Side-chain requirements of a minibinder against an Actinomadura carrier domain

The surface covered by the binder is a mostly helical patch on a carrier domain-containing protein from Actinomadura, where exposed leucines and valines lie among acidic side chains. The binder is a minibinder of 66 residues that meets this patch mainly with its first and third helices. All structures and binding effects described here come from computation, and none has been measured in the laboratory.

Target sequence, possibly one domain of the full protein: MSNAELGTADEFLTEMEDIYADLKQVRRSIRLGDVIAKDLGVDSLDALEMLVVLENTYGVTLVGNPQVAAVETVGDLHTLLGALTGARA

Starting binder sequence: SKRAVWLMIIRSVKKAVKKNGDLEELLELVEKLLSENKEELDEGDIEFLKAVMIEYIEEVLAKRKQ

The two are predicted to dock like this:
């Protein structure tokens, strides 16, 4: 199995909607400006689950990466994933 | 994947907390899941996962008592 490509912001938002639905068992639209903890209600265990799913989806390392501490919004997360997926090429 | 075991453990705990309000039973489940998978986890991972899951369990159960 190959890792999914990190696509456009819109494609990432679609992927995030699926991840969030699995995470919280509720479907909602997700925007780049959403604050992950506050607007999406993602607690610490939810956040850990989300990071592991993203690692598996995109083939990157997020757990233990100090750059994750700076991620507040969904857009920040997309930017970090872009740097990590681009760096491994 | 290198963290497939993490995902399985986390999801198992979240599912169990939805069904069970007994703190002692949930803590025993956490210990059981970590022990059963210790060959795939180093000690740092075990302590980290345990701490996060215990905090989650306590927070969820506290919210149910309001």
């Amino acid at each position: 199995m190959s890792n999914a490509e990190l696509g456009t912001a819109d494609e990432f938002l679609t992927e995030m909607e699926d991840i969030y639905a699995d995470l919280k068992q509720v479907r909602r639209s997700i925007r780049l400006g959403d604050v992950i903890a506050k607007d999406l209600g993602v607690d610490s265990l939810d956040a850990l689950e989300m990071l592991v799913v993203l690692e598996n989806t995109y083939g990157v390392t997020l757990v233990g990466n100090p750059q994750v501490a700076a991620v507040e919004t969904v857009g920040d997360l997309h930017t970090l994933l872009g740097a990590l997926t681009g760096a491994r090429a | 994947s290198k963290r497939a075991v993490w995902l399985m453990i986390i999801r198992s705990v979240k599912k169990a907390v939805k069904k069970n309000g007994d703190l002692e039973e949930l803590l025993e489940l956490v210990e059981k899941l970590l022990s059963e998978n210790k060959e795939e986890l180093d000690e740092g991972d075990i302590e980290f996962l345990k701490a996060v899951m215990i905090e989650y369990i306590e927070e969820v159960l506290a919210k149910r008592k309001q």

Target residues L45, L48, V52, V53 and V63 form the nonpolar part of the site, and D22, D43, D46, E49 and E55 supply its negative charge. Each trial makes one or two substitutions in the template, meaning the best binder found up to that point. Substitutions always refer to the binder.

Trial 1. W6Y and E40V are made together in the starting design, and computed binding goes down. Binder W6, in the first helix, lies against target L48, V52 and V63, whereas tyrosine reaches only V52. Position 40, in the second helix, has no lasting contact with the target as either residue. Poorer coverage of the nonpolar patch by the smaller ring is the likely cause, although an effect of E40V cannot be excluded.

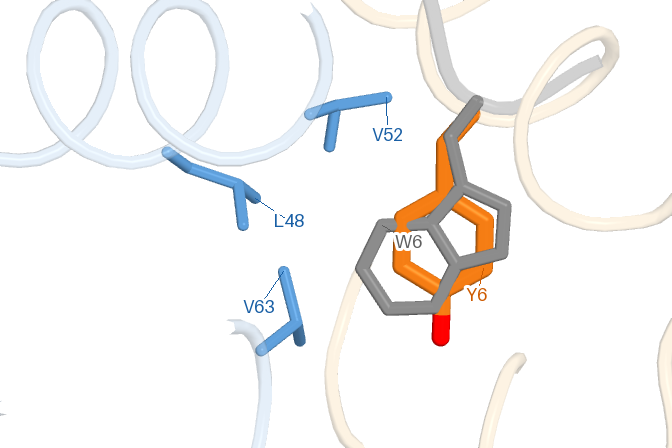
Close-up of W6Y, with the old side chain in gray, the new one in orange, and target L48, V52 and V63 in blue. Each close-up shows one of several predicted models, with close polar atoms joined by dashes; the text counts only contacts that most of the models share.

Trial 2. The combination of R3E and V52I is predicted to be damaging. Binder R3, in the loop before the first helix, rests on target V52, E55 and V63 and forms a salt bridge with E55. Glutamate keeps only the V52 contact and brings a like charge close to target E55. In the binder's third helix, isoleucine at position 52 sits against target L45 and L48, which valine only grazes. The charge reversal plausibly outweighs any benefit of that closer fit, but the two are not tested separately.

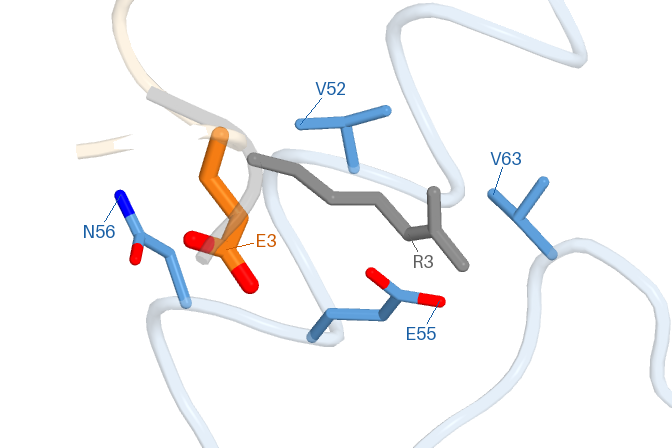
R3E beside target V52, E55, N56 and V63.

Trial 3. With F48L alone, computed binding goes up. The phenylalanine, in the third helix, lies against target L48, while the leucine makes only glancing contact with target L48 and V63. One turn along, binder V52 gains a contact with target S44. A smaller side chain may let the helix settle differently, though the lighter contact at position 48 does not itself explain the gain. This design becomes the template.

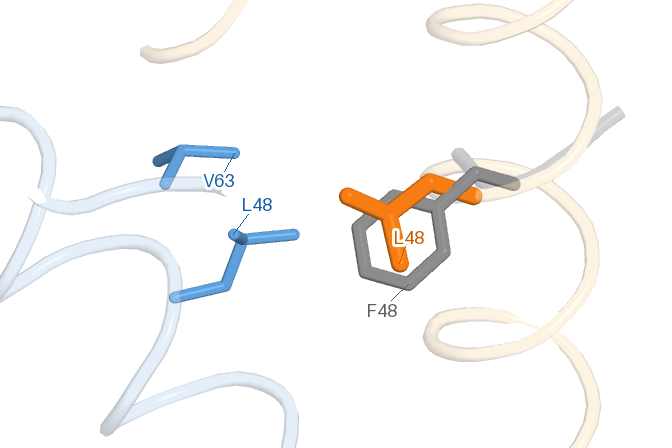
F48L with target L48 and V63.

Trial 4. K18R and V52F together are predicted to be advantageous. Binder K18, in the first helix, has no persistent partner, and arginine just brushes target Q25. Phenylalanine at position 52 meets target S44, L45 and L48, as valine does in the template. Elsewhere, binder S1 settles against target N56, while binder L7 loses target V52 and binder Y56 loses target D43. The larger nonpolar side chain may fill the space over the two leucines more completely, but the credit belongs to the pair. Both substitutions join F48L in the template.

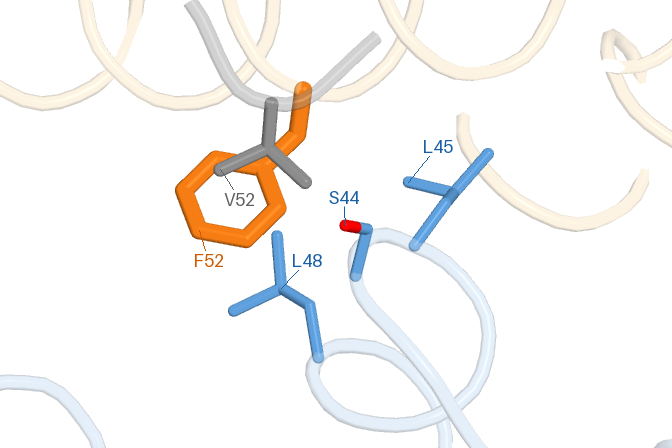
V52F against target S44, L45 and L48.

Trial 5. G21A lowers computed binding. This position lies in the loop between the binder's first two helices, and neither residue engages the target. Binder S1 no longer lies against target N56, a distant change that offers little explanation. Glycine can adopt backbone angles that are costly for alanine, so strain in the turn is one possibility. The template keeps G21.

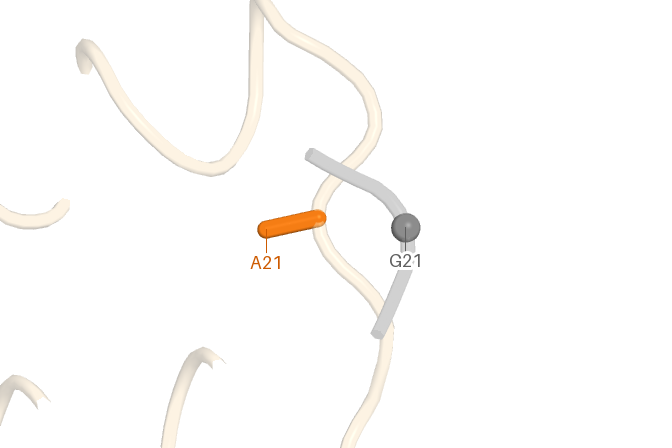
G21A, with no target residue near enough to be drawn.

Trial 6. R3P is predicted to be severely damaging. Proline touches only target N56, giving up the salt bridge to target E55 and the contacts with target V52 and V63. Binder L7 regains target V52, and binder S1 no longer rests on N56. Proline has neither the reach nor the charge of arginine and also constrains the backbone, all of which may contribute to the loss.

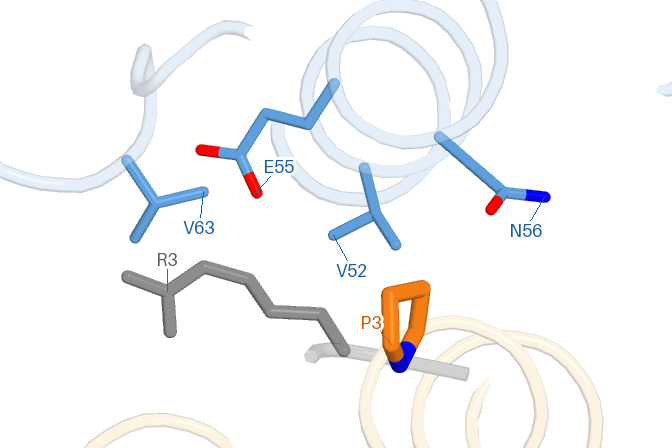
R3P near target V52, E55, N56 and V63.

Trial 7. Computed binding falls steeply with R3W. Tryptophan covers target V52, E55 and V63, as arginine does, and adds N56, but it cannot form the salt bridge. Binder L7, R11 and Y56 gain packing against target V52, E49 and D43 respectively, while binder S1 loses its packing against N56. The poor outcome despite such broad contact suggests that bulk at position 3 cannot stand in for a flexible, positively charged side chain.

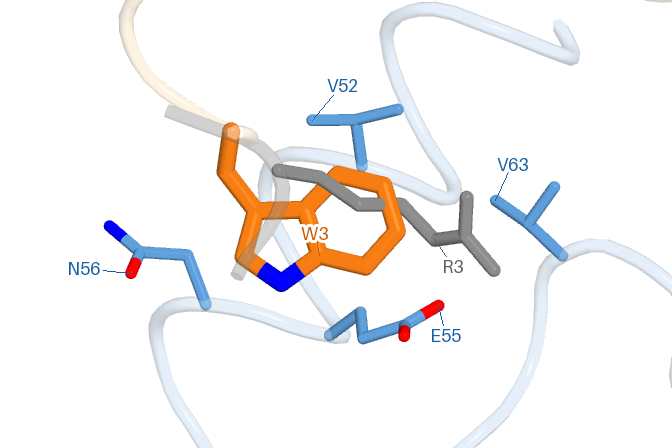
R3W among target V52, E55, N56 and V63.

Trial 8. K50R leaves computed binding essentially unchanged. Although position 50 belongs to the third helix, neither lysine nor arginine makes sustained contact with the target. An exchange that conserves charge outside the interface would be expected to matter little, and the template retains K50.

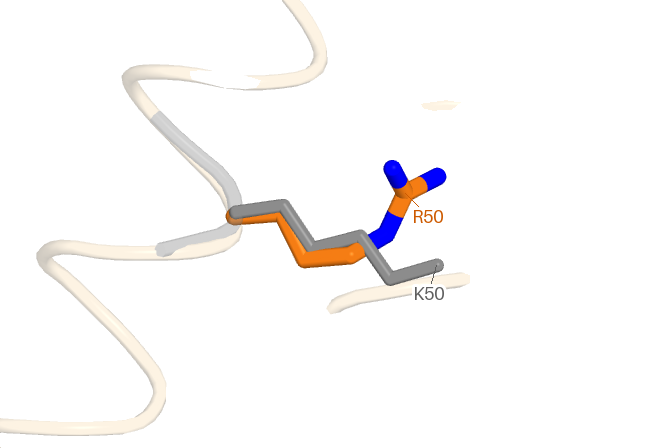
K50R, with no target residue within drawing distance.

Trial 9. When R3P is combined with M53L, computed binding goes down sharply. Proline again trades the interactions of arginine for a contact with target N56. Leucine at position 53, in the third helix, lies on target L45 as methionine does. Binder K14 also loses its hydrogen bond to the backbone of target L23, and binder F52 and S1 lose packing against target L45 and N56 respectively. Binder L7 gains target V52, and binder L48 gains target V63. Since R3P alone produces a large predicted loss, M53L evidently fails to rescue it, but its own effect remains unknown.

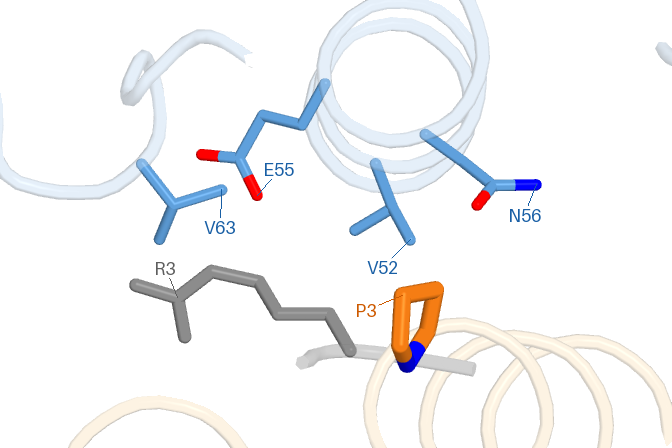
R3P, from the pair made with M53L, shown with target V52, E55, N56 and V63.

Trial 10. Y56F is predicted to be strongly damaging. The substitution removes only a hydroxyl group from this third-helix residue. Both rings rest on target L45, and binder L7 gains a contact with target V52, so the contacts do not account for the loss. The hydroxyl may suit the polar surroundings of target D43, which the tyrosine touches in the starting design, although the template shows no steady hydrogen bond between them.

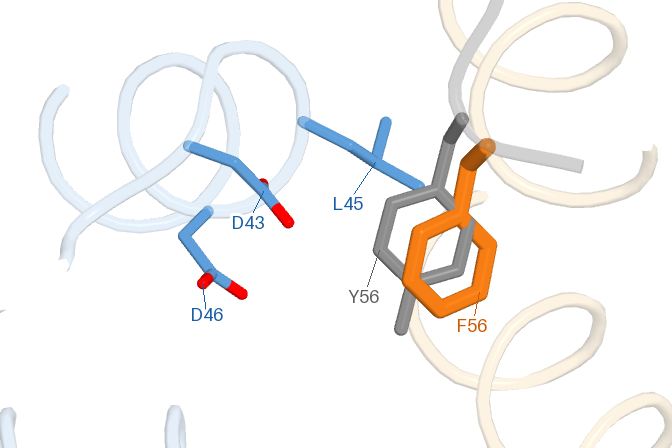
Y56F alongside target D43, L45 and D46.

Trial 11. The reversion L48F is predicted to be tolerated, with no clear gain or loss. Leucine only skims target V63 in the template, whereas phenylalanine returns to target L48. Binder Y56 now lies against target D43 and forms a hydrogen bond with it, and binder L7 regains target V52. The advantage of leucine in trial 3 thus appears to depend on context, fading once the binder carries R18 and F52. Leucine stays in the template.

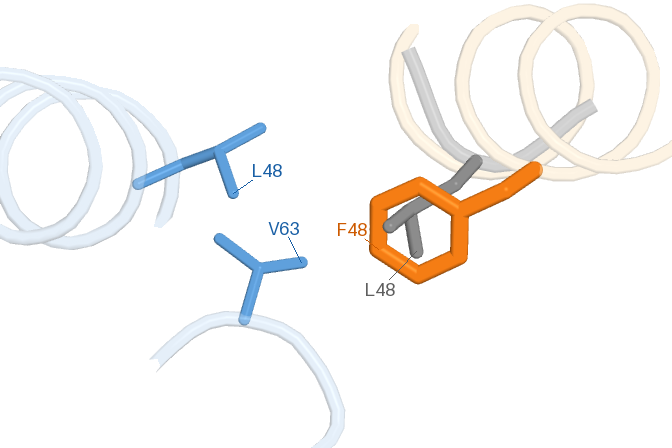
L48F with target L48 and V63.

Trial 12. With R3Q, computed binding goes down. Glutamine touches target V52 and N56 and replaces the salt bridge to target E55 with a hydrogen bond, but it does not reach V63. Binder L7 exchanges target E49 for target V52, and binder S1 loses its packing against N56. A neutral hydrogen bond seems an incomplete replacement for the charge pair. Charge is probably not the whole explanation at position 3, however, because proline and tryptophan fare worse than the glutamate-containing design of trial 2.

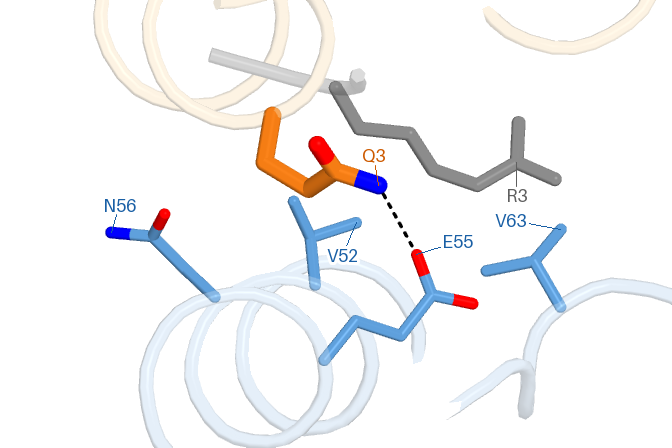
R3Q facing target V52, E55, N56 and V63.

Trial 13. M8H has no appreciable effect on computed binding. Position 8 in the first helix follows the interface residues W6 and L7, yet neither methionine nor histidine holds a contact with the target. That probably explains why a more polar side chain is accepted here. The substitution is not carried forward.

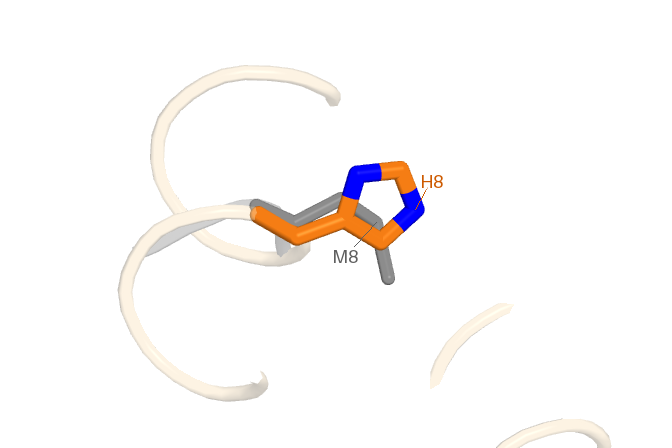
M8H, with no target residue close enough to appear.

Trial 14. K32R is predicted to be neutral. Both side chains are positively charged, and neither engages the target from this position in the second helix. Binder L7 regains target V52, a contact that appears in neutral and unfavorable trials alike and so seems a poor guide to the outcome. The template is unchanged.

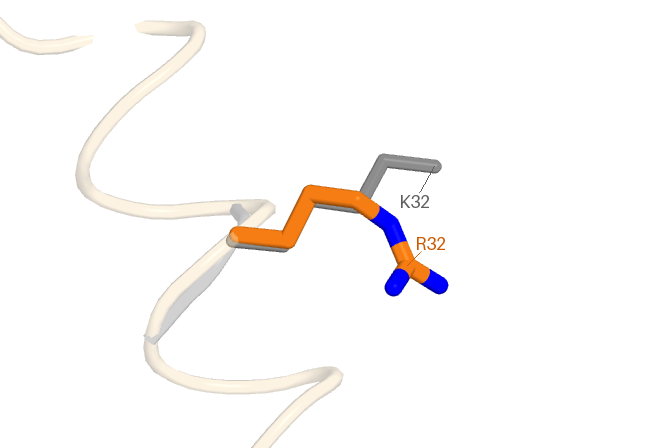
K32R, with no target residue in drawing range.

Trial 15. Computed binding holds steady with E55D. Binder E55, in the third helix, only grazes target S44, and the shorter aspartate has no lasting contact. Binder L48 comes to rest against target L48. Neither change seems to carry much weight, and the template keeps its glutamate.

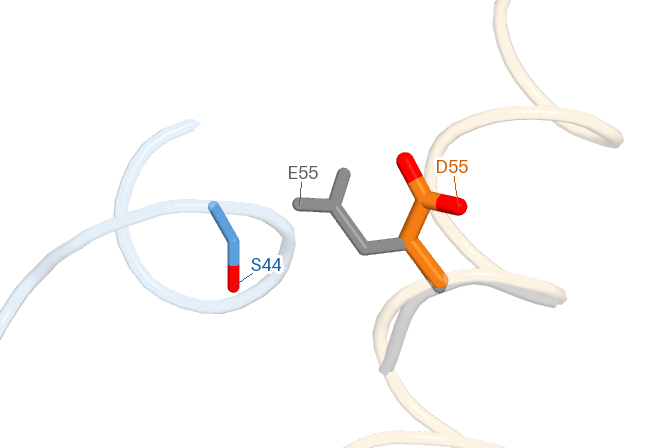
E55D near target S44.

Trial 16. E55R, a charge reversal at the same binder position, is predicted to be tolerated without benefit. Arginine gives up the faint contact with target S44, and binder L48 again meets target L48. Although the site is acidic, the new positive charge finds no stable partner, which suggests that a basic residue helps only where it can reach a carboxylate.

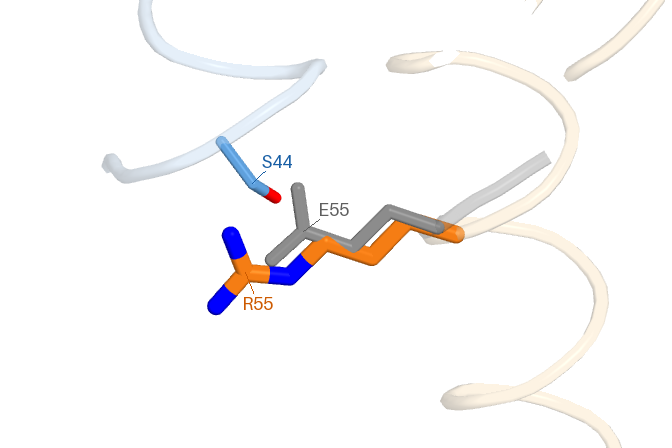
E55R near target S44.

Trial 17. After E55K, computed binding is about the same as that of the template. Lysine brushes target S44 just as glutamate does. With acidic and basic residues performing alike, binder position 55 appears to lie at the margin of the interface, and E55 is retained.

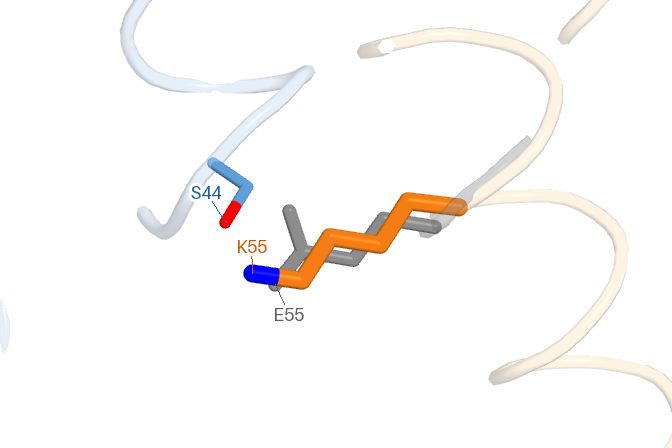
E55K near target S44.

Trial 18. F52M is predicted to be tolerated, leaving computed binding level. Methionine lies against target S44, L45 and L48, the same residues that phenylalanine covers. An aromatic ring therefore seems unnecessary here, provided that another large nonpolar side chain takes its place. The template keeps F52.

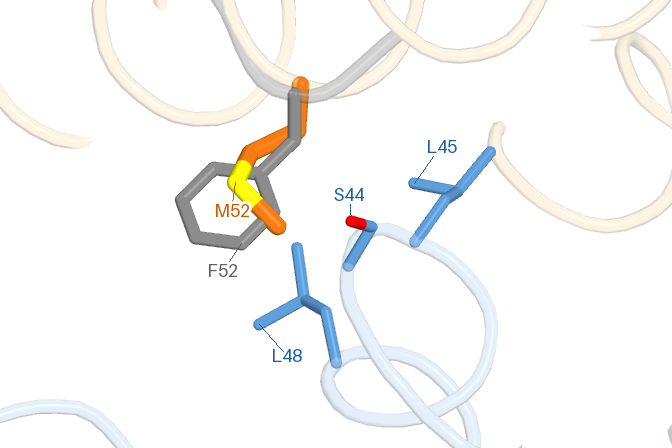
F52M against target S44, L45 and L48.

The best design overall is the template established in trial 4, which carries K18R, F48L and V52F. Its computed binding is far better than that of the starting design, and its interface is predicted with confidence.

Final binder sequence: SKRAVWLMIIRSVKKAVRKNGDLEELLELVEKLLSENKEELDEGDIELLKAFMIEYIEEVLAKRKQ

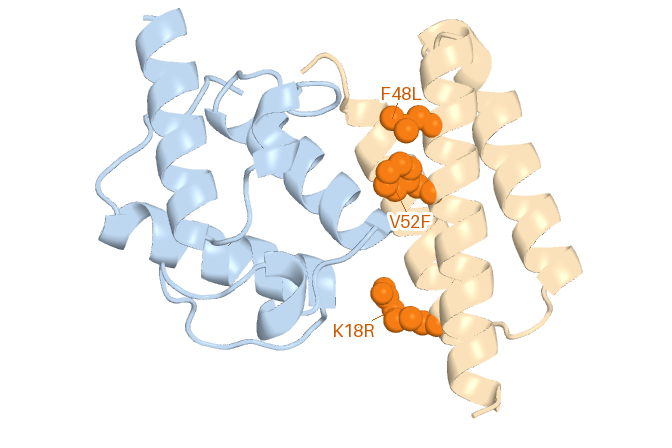
The whole final complex, with the target in pale blue, the binder in pale orange, and the side chains changed by K18R, F48L and V52F as orange spheres.

The predictions favor a binder that covers the target's leucines and valines with large nonpolar side chains and meets the neighboring carboxylates with long basic ones. The clearest preference is for arginine at position 3, which both lies across target V52 and V63 and pairs with target E55. In the first helix, binder W6, L7 and I10 cover the nonpolar surface, while binder R11 forms salt bridges with target D22 and E49, and binder K14 with target D46 and E49. Of these five positions only W6 is varied, and only in a pair, so the case for the others rests on their modelled contacts.

In the third helix, binder F52, M53 and Y56 gather around target L45. Here the predictions favor tyrosine at position 56 and accept either phenylalanine or methionine at position 52, with the gain from V52F inseparable from that of K18R. Once those two substitutions are present, leucine and phenylalanine serve about equally at position 48, and the substitutions tried at binder positions 8, 32, 50 and 55 make little difference. The changes the predictions advise against are replacing R3, especially with proline or tryptophan, removing the hydroxyl of Y56, exchanging the loop residue G21 for alanine and, less certainly, reducing the size of W6.